# Nanobody recognition of an acidic site on a RidA family protein

This site on a RidA family protein from Algimonas mixes acidic side chains with exposed hydrophobic ones. A binder has to cover the nonpolar patches without stripping water from carboxylates that it cannot supply with hydrogen bonds.

Target sequence: MRRGPIYLALLSMTMLSACATTINAERSPESLLDTIVPASLAETYETLQYAPATRAGDMLYLSGVLAIMAEGETSIEPAIERSFDEIEMILAESGADWSDVVDVTSYTTDLDAHLGPLWGIKSERVGAPYPSWTLIGVDRLYGGDGAIIETKMTAYLPEP

Starting nanobody: QVQLVESGGGLVQAGGSLRLSCAASGRISDHYGLGWFRQAPGKERDIVAAIALIGDNTYYADSVKGRFTISRDNAKNTVYLQMNSLKPEDTAVYYCNARYLLSVFLPGRDSWGQGTQVTVSS

Co-folded model of the target and the binder:
Amino acid sequence: MRRGPIYLALLSMTMLSACATTINAERSPESLLDTIVPASLAETYETLQYAPATRAGDMLYLSGVLAIMAEGETSIEPAIERSFDEIEMILAESGADWSDVVDVTSYTTDLDAHLGPLWGIKSERVGAPYPSWTLIGVDRLYGGDGAIIETKMTAYLPEP
Amino acid sequence: QVQLVESGGGLVQAGGSLRLSCAASGRISDHYGLGWFRQAPGKERDIVAAIALIGDNTYYADSVKGRFTISRDNAKNTVYLQMNSLKPEDTAVYYCNARYLLSVFLPGRDSWGQGTQVTVSS
Repeated sequence: MRRGPIYLALLSMTMLSACATTINAERSPESLLDTIVPASLAETYETLQYAPATRAGDMLYLSGVLAIMAEGETSIEPAIERSFDEIEMILAESGADWSDVVDVTSYTTDLDAHLGPLWGIKSERVGAPYPSWTLIGVDRLYGGDGAIIETKMTAYLPEP
Repeated sequence: QVQLVESGGGLVQAGGSLRLSCAASGRISDHYGLGWFRQAPGKERDIVAAIALIGDNTYYADSVKGRFTISRDNAKNTVYLQMNSLKPEDTAVYYCNARYLLSVFLPGRDSWGQGTQVTVSS
């Protein structure tokens, strides 16, 4: 049964009441979807039209955050650390922290080279009980030549 | 490497208008936007407006919403800032910027023009 309007059966003479019942589960007048847009990400939100995070009920969905190499960097750890600092900021702005993270997906442009450093830095931030984690190699990321890893997290943040 | 050349600054009375232009050349494909920042004497450089290079979506600082309009000419890689209803507090050096919008903590990725002075007299 799709969501739909209430059907009035007042003119129906169906004696066994074939339920053409519209389940008019009237939606709340207010949306439960909140967008979390830290001030430092307001430009990105408006120009690229994606939210840093959305909250739907008890679930907090973060957009992927890129690890991007700065000009002249020769190791990847600083880029990964900056990306995790950004995730931490978004979590904090959402009223969450690392202990609320339940699912992690990481995309990398070089799985063999990036796995060790990524794992080390993730382990420093995200402790037990460990979230689910998927790590996938990809051809390239949206973000130019310096983009090496993108990490997407989902958190469970029930109301107090 | 991106090169940015601003023009259109000057002296204008309060309530007046100016149009700034910024011509972008070089490799811009790694940037998601072009924008305008301004710096008043003794203050930090602050964002004014930005436009995405894909889809032309815009951002405006609260202090300029409704008065300033950013636009661009795709054929010329040129971005414009139409400044209407100018106020003395809009007095600043205005900088064109091509930067990586996707990372808050990314140092050293900005490309900046040399700036153009806008002075609004009361």

All structures and binding effects described here are computed predictions, and none is an experimental result. Numbering is sequential along each chain and follows no antibody scheme. Each variant mutates the nanobody and is compared with the reference, the best design up to that point.

## Target Y142 and the surface under CDR3

The first variant changes I to L at position 54, a CDR2 residue that only grazes target Y142. It is inferior by the score. No reliable bound arrangement emerges, so contacts cannot explain the result.

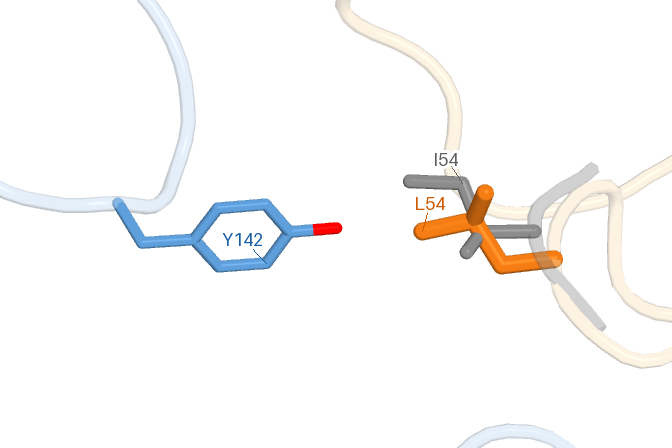
I to L at position 54 near target Y142, with the old side chain gray, the new one orange and the target blue. These views use one predicted model apiece and draw its polar contacts as dashes; only those that persist from model to model count as bonds in the text.

In CDR3, S to R at position 103 comes with F to Y at position 105. The serine brushes target I68 and E86, while the phenylalanine lies against target R82, D85 and E86. Together they are predicted to be harmful. The complex cannot be modelled with confidence, and neither mutation can be blamed alone.

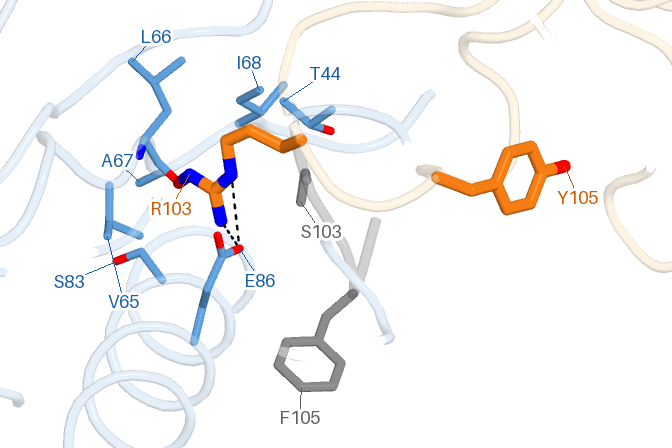
S to R at position 103 and F to Y at position 105, with target residues including L66, I68 and E86.

L to H at position 102 replaces a leucine resting on target L66 and Y142. The mutation is predicted to be harmless, but is not kept. Histidine only skims target I68, and binder Y100 loses its hydrogen bond to the target G143 backbone. New packing by binder Y32, L101 and R109 may compensate.

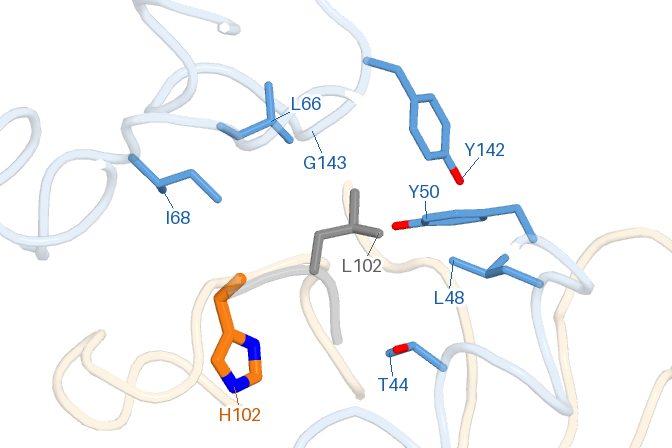
L to H at position 102, with target L66, I68, Y142 and G143.

Another variant combines L to Y at position 106 with P to W at position 107. The leucine covers target I68 and A70, and the proline meets target A70 and R82. By the score, it is about level with the reference, which stays. Tyrosine preserves the packing and adds a hydrogen bond to the target M69 backbone, while tryptophan finds no lasting partner, so gain and loss may cancel.

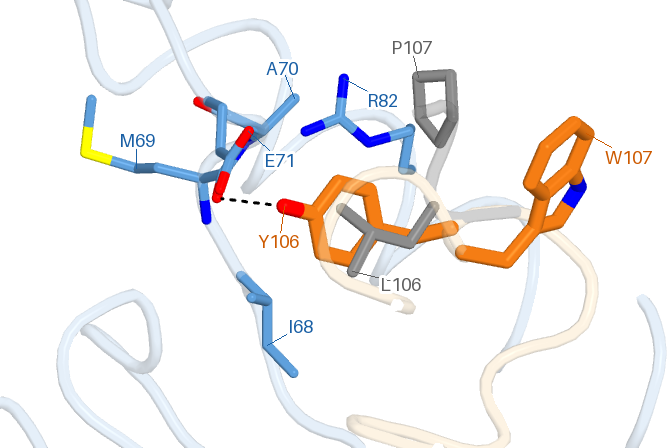
L to Y at position 106 and P to W at position 107, with target I68, M69, A70 and R82.

## The helix around target E43 and the CDR3 flank

Y to R at position 59 is paired with F to D at position 105. The tyrosine lies along target A42, E43 and E46, and the phenylalanine along target R82, D85 and E86. This variant is predicted to destabilize the complex and has no dependable pose. Complementary charges are nearby, but they may be a poor exchange for aromatic packing.

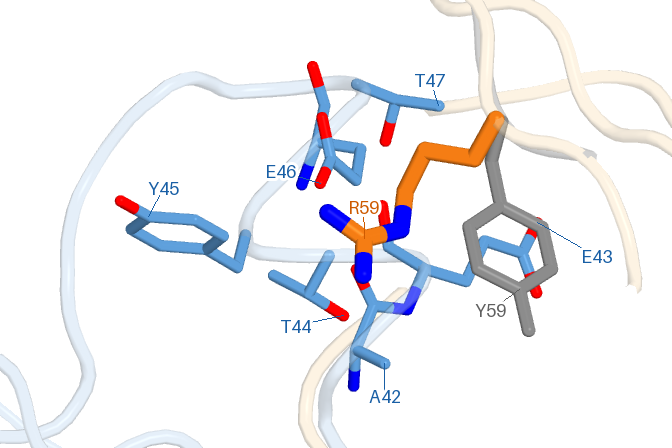
Y to R at position 59, laid onto the earlier design's pose, with target A42, E43 and E46.

T to N at position 58 accompanies Y to W at position 59. The threonine lightly touches target E46 and T47, beside the tyrosine's patch on the same helix. The pair is inferior by the score. Without a trustworthy structure, the cause remains open.

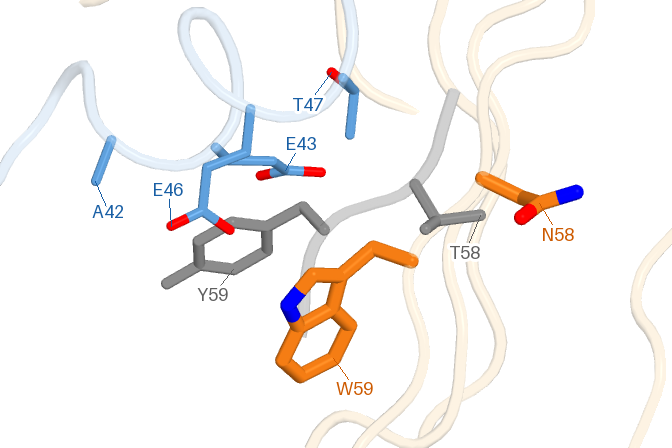
T to N at position 58 and Y to W at position 59, with target A42, E43, E46 and T47.

G to T at position 33, in CDR1, comes with P to E at position 107. The glycine has no stable target contact, whereas the proline rests on target A70 and R82. The combination is predicted to be helpful and becomes the reference. Threonine just reaches target E43, T47 and L48, and glutamate makes no persistent contact. Elsewhere, binder H31 and R109 gain hydrogen bonds to the backbones of target G143 and D145, respectively, and binder S103 settles against target I68. The benefit may be indirect and cannot be assigned to either mutation.

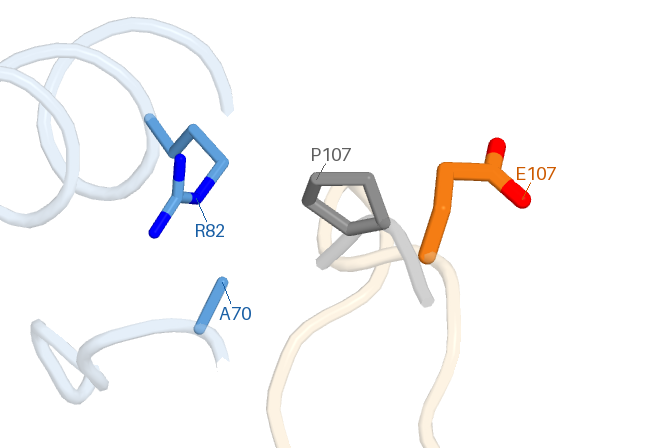
P to E at position 107, with target A70 and R82.

Y to I at position 59 removes the ring covering target A42, E43 and E46. The predicted effect is harmful. Isoleucine touches target E46 and T47, and binder I47 and A50 both lose contact with target E43, although binder T33 gains a hydrogen bond to it. Tyrosine's shape probably helps seat this helix against the nanobody.

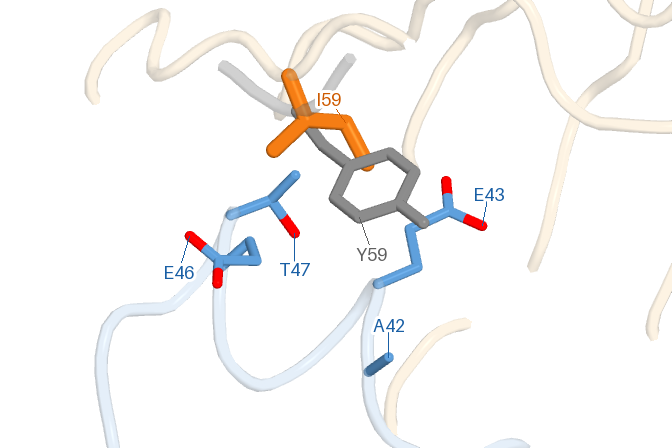
Y to I at position 59, with target A42, E43, E46 and T47.

## CDR3 around target I68 and E86

S to G at position 103 deletes a small side chain lying against target I68. Predicted stability is essentially unchanged, and the reference stays. Glycine has only glancing contact with target I68 and E86, suggesting that serine's packing contributes little.

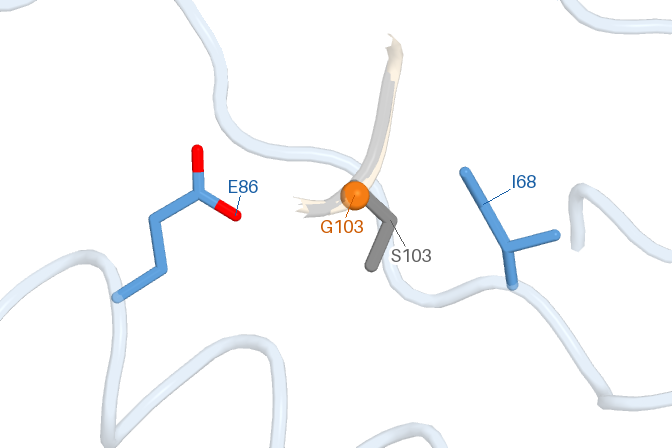
S to G at position 103, with target I68 and E86.

T to S at position 33 is combined with S to T at position 103. The old threonine sits at the margin of target E43, T47 and L48, and the old serine contacts target I68. Superior by the score, this variant becomes the reference. Binder S33 forms a hydrogen bond to target E43, while binder T103 keeps the packing and bonds to target E86.

The backbones of binder L101 and F105 also gain hydrogen bonds to target T44 and R82, respectively, though binder R109 loses its bond to target D145. Small hydroxyl donors plausibly suit these carboxylates, but the two mutations' contributions are not separated.

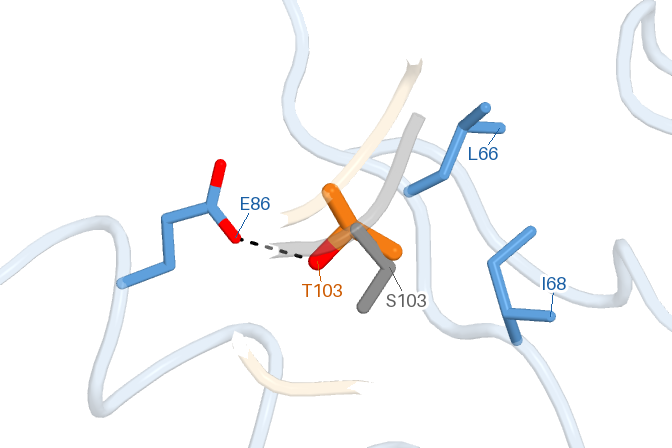
S to T at position 103, with target L66, I68 and E86.

L to D at position 106 puts a charge where leucine covers target I68 and A70. The mutation is predicted to destabilize the complex. Aspartate holds no steady contact, and although binder E107 gains contacts, binder F105 loses its bond to target R82 and its packing against target E86 and M89. This nonpolar patch probably offers a carboxylate nothing in return for lost water.

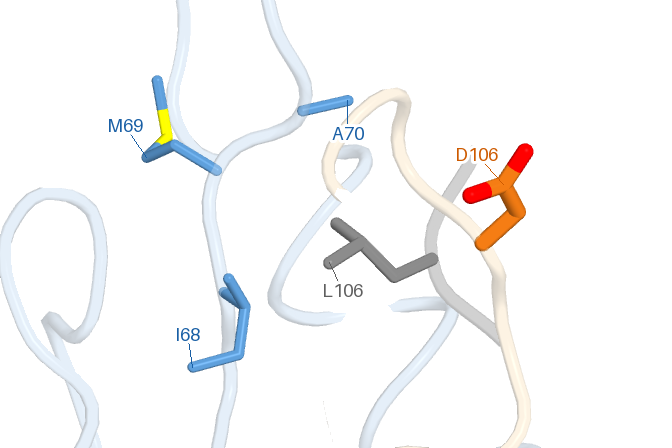
L to D at position 106, with target I68, M69 and A70.

V to F at position 104 enlarges a residue that nestles against target S40, L41 and E86 and bonds to that glutamate through its backbone. The result is inferior by the score. Of these contacts, phenylalanine retains only target S40, suggesting that the ring is too large for the space.

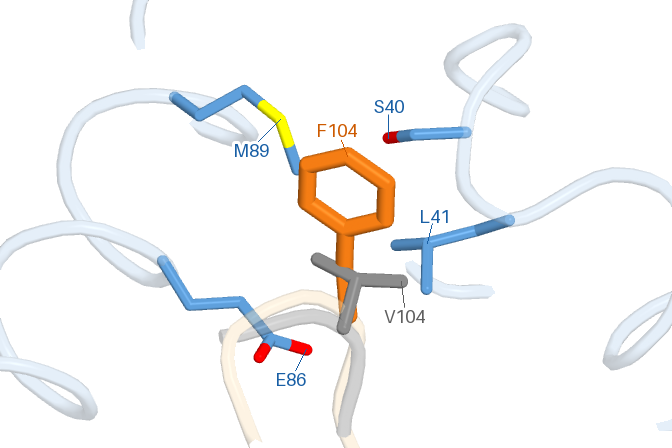
V to F at position 104, with target S40, L41, E86 and M89.

L to F at position 102 alters the side chain touching target L66 and Y142. It is predicted to be harmful. The ring keeps both partners and adds target L48, while the hydrogen bond from binder H31 shifts from target G143 to G144. The contacts give no clear explanation. Since histidine is tolerated in an earlier reference, the larger ring may strain the fit.

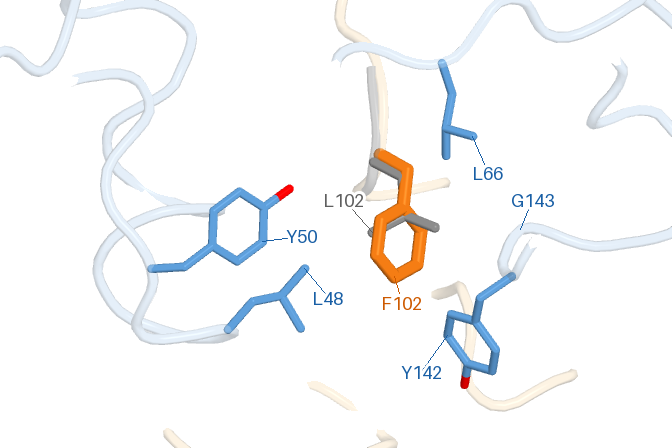
L to F at position 102, with target L48, L66, Y142 and G143.

L to V at position 106 shortens the side chain over target I68 and A70. By the score, the variant is inferior. Valine keeps both contacts and also reaches target R82, but the backbone of binder V104 loses its hydrogen bond to target E86. The shorter, beta-branched residue may shift the loop, so hydrophobicity alone seems insufficient.

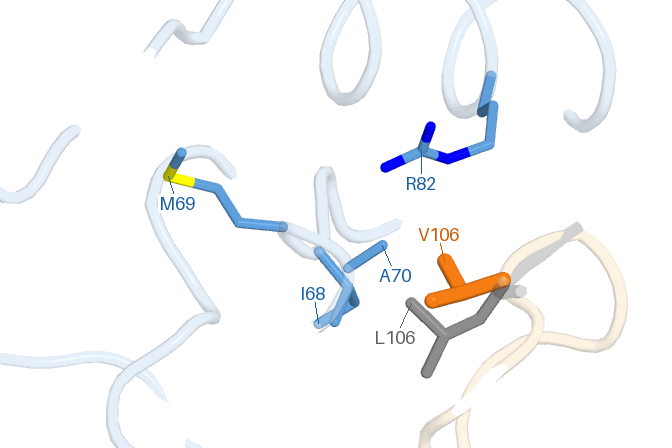
L to V at position 106, with target I68, M69, A70 and R82.

## Polar contacts at target T47, E43 and G143

G to N at position 55 adds a side chain to a CDR2 residue with no consistent target contact. It is predicted to stabilize the complex and is carried forward. Asparagine bonds to the target T47 backbone, binder T103 gains packing against target L66, and binder R109 bonds to the target S40 backbone. Hydrogen bonds from binder D30 to target Y142 and from binder T103 to target E86 disappear, as does the packing of binder N57 against target Q49. The new backbone contacts may outweigh these losses.

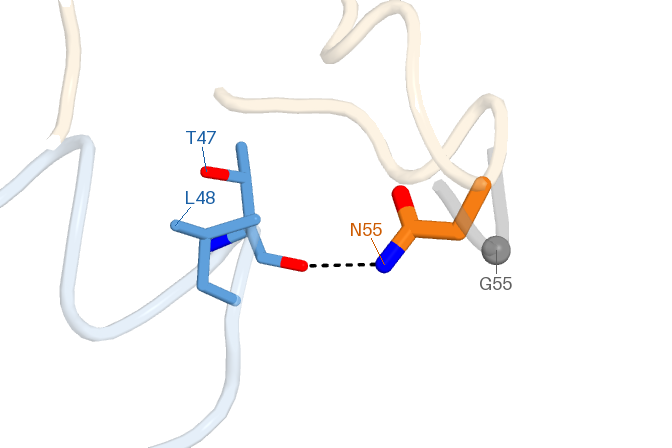
G to N at position 55, with target T47 and L48.

S to H at position 33 replaces the hydroxyl bonded to target E43. This variant is far inferior by the score. Histidine still bonds to that glutamate and also presses against it, but binder A50 loses contact with it and binder R109 releases target S40. Crowding is a likely cause, since serine and threonine both appear in improved designs.

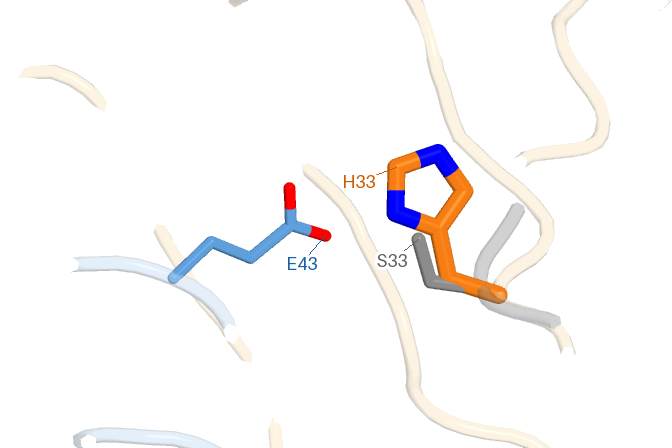
S to H at position 33, with target E43.

Y to H at position 100 changes a ring that leans on target I68 and bonds to the target G143 backbone. The mutation is predicted to be harmless, and the reference is unchanged. Histidine keeps the packing but not the bond, while binder T103 loses contact with target L66 and binder F105 its bond to target R82. Packing may be this position's main contribution.

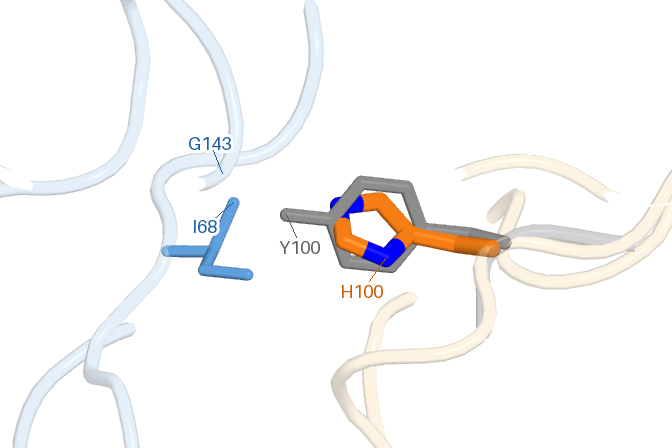
Y to H at position 100, with target I68 and G143.

## The whole interface

The best design is far superior to the start by the score, and its interface is predicted with confidence. It carries G to S at position 33, G to N at position 55, S to T at position 103 and P to E at position 107.

Final nanobody: QVQLVESGGGLVQAGGSLRLSCAASGRISDHYSLGWFRQAPGKERDIVAAIALINDNTYYADSVKGRFTISRDNAKNTVYLQMNSLKPEDTAVYYCNARYLLTVFLEGRDSWGQGTQVTVSS

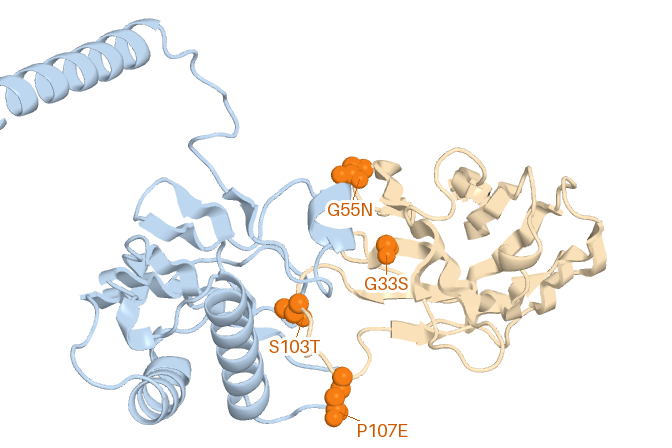
The final complex, with the target pale blue, the binder pale orange and side chains that differ from the start as orange spheres.

Around target E43, the predictions favor compact polar partners surrounded by packing. Binder S33 donates a hydrogen bond and R99 forms a salt bridge, while binder I47, A50, Y59 and L101 enclose the glutamate. Nearby, the amides of binder N55 and N57 suit the target T47 backbone.

In CDR3, they favor closely fitted nonpolar residues: leucine at 102 against target L66 and Y142, valine at 104 beside target L41 and E86, and leucine at 106 over target I68 and A70. Binder F105 covers the helix bearing target R82, though it is never mutated alone. Small residues suit position 103, and histidine is tolerated at 100 and, in the starting design, at 102.

The predictions argue against histidine at 33, leucine at 54, phenylalanine at 102 or 104, aspartate or valine at 106, and giving up tyrosine at 59. They favor adding hydrogen bonds with small side chains that leave the main packing in place.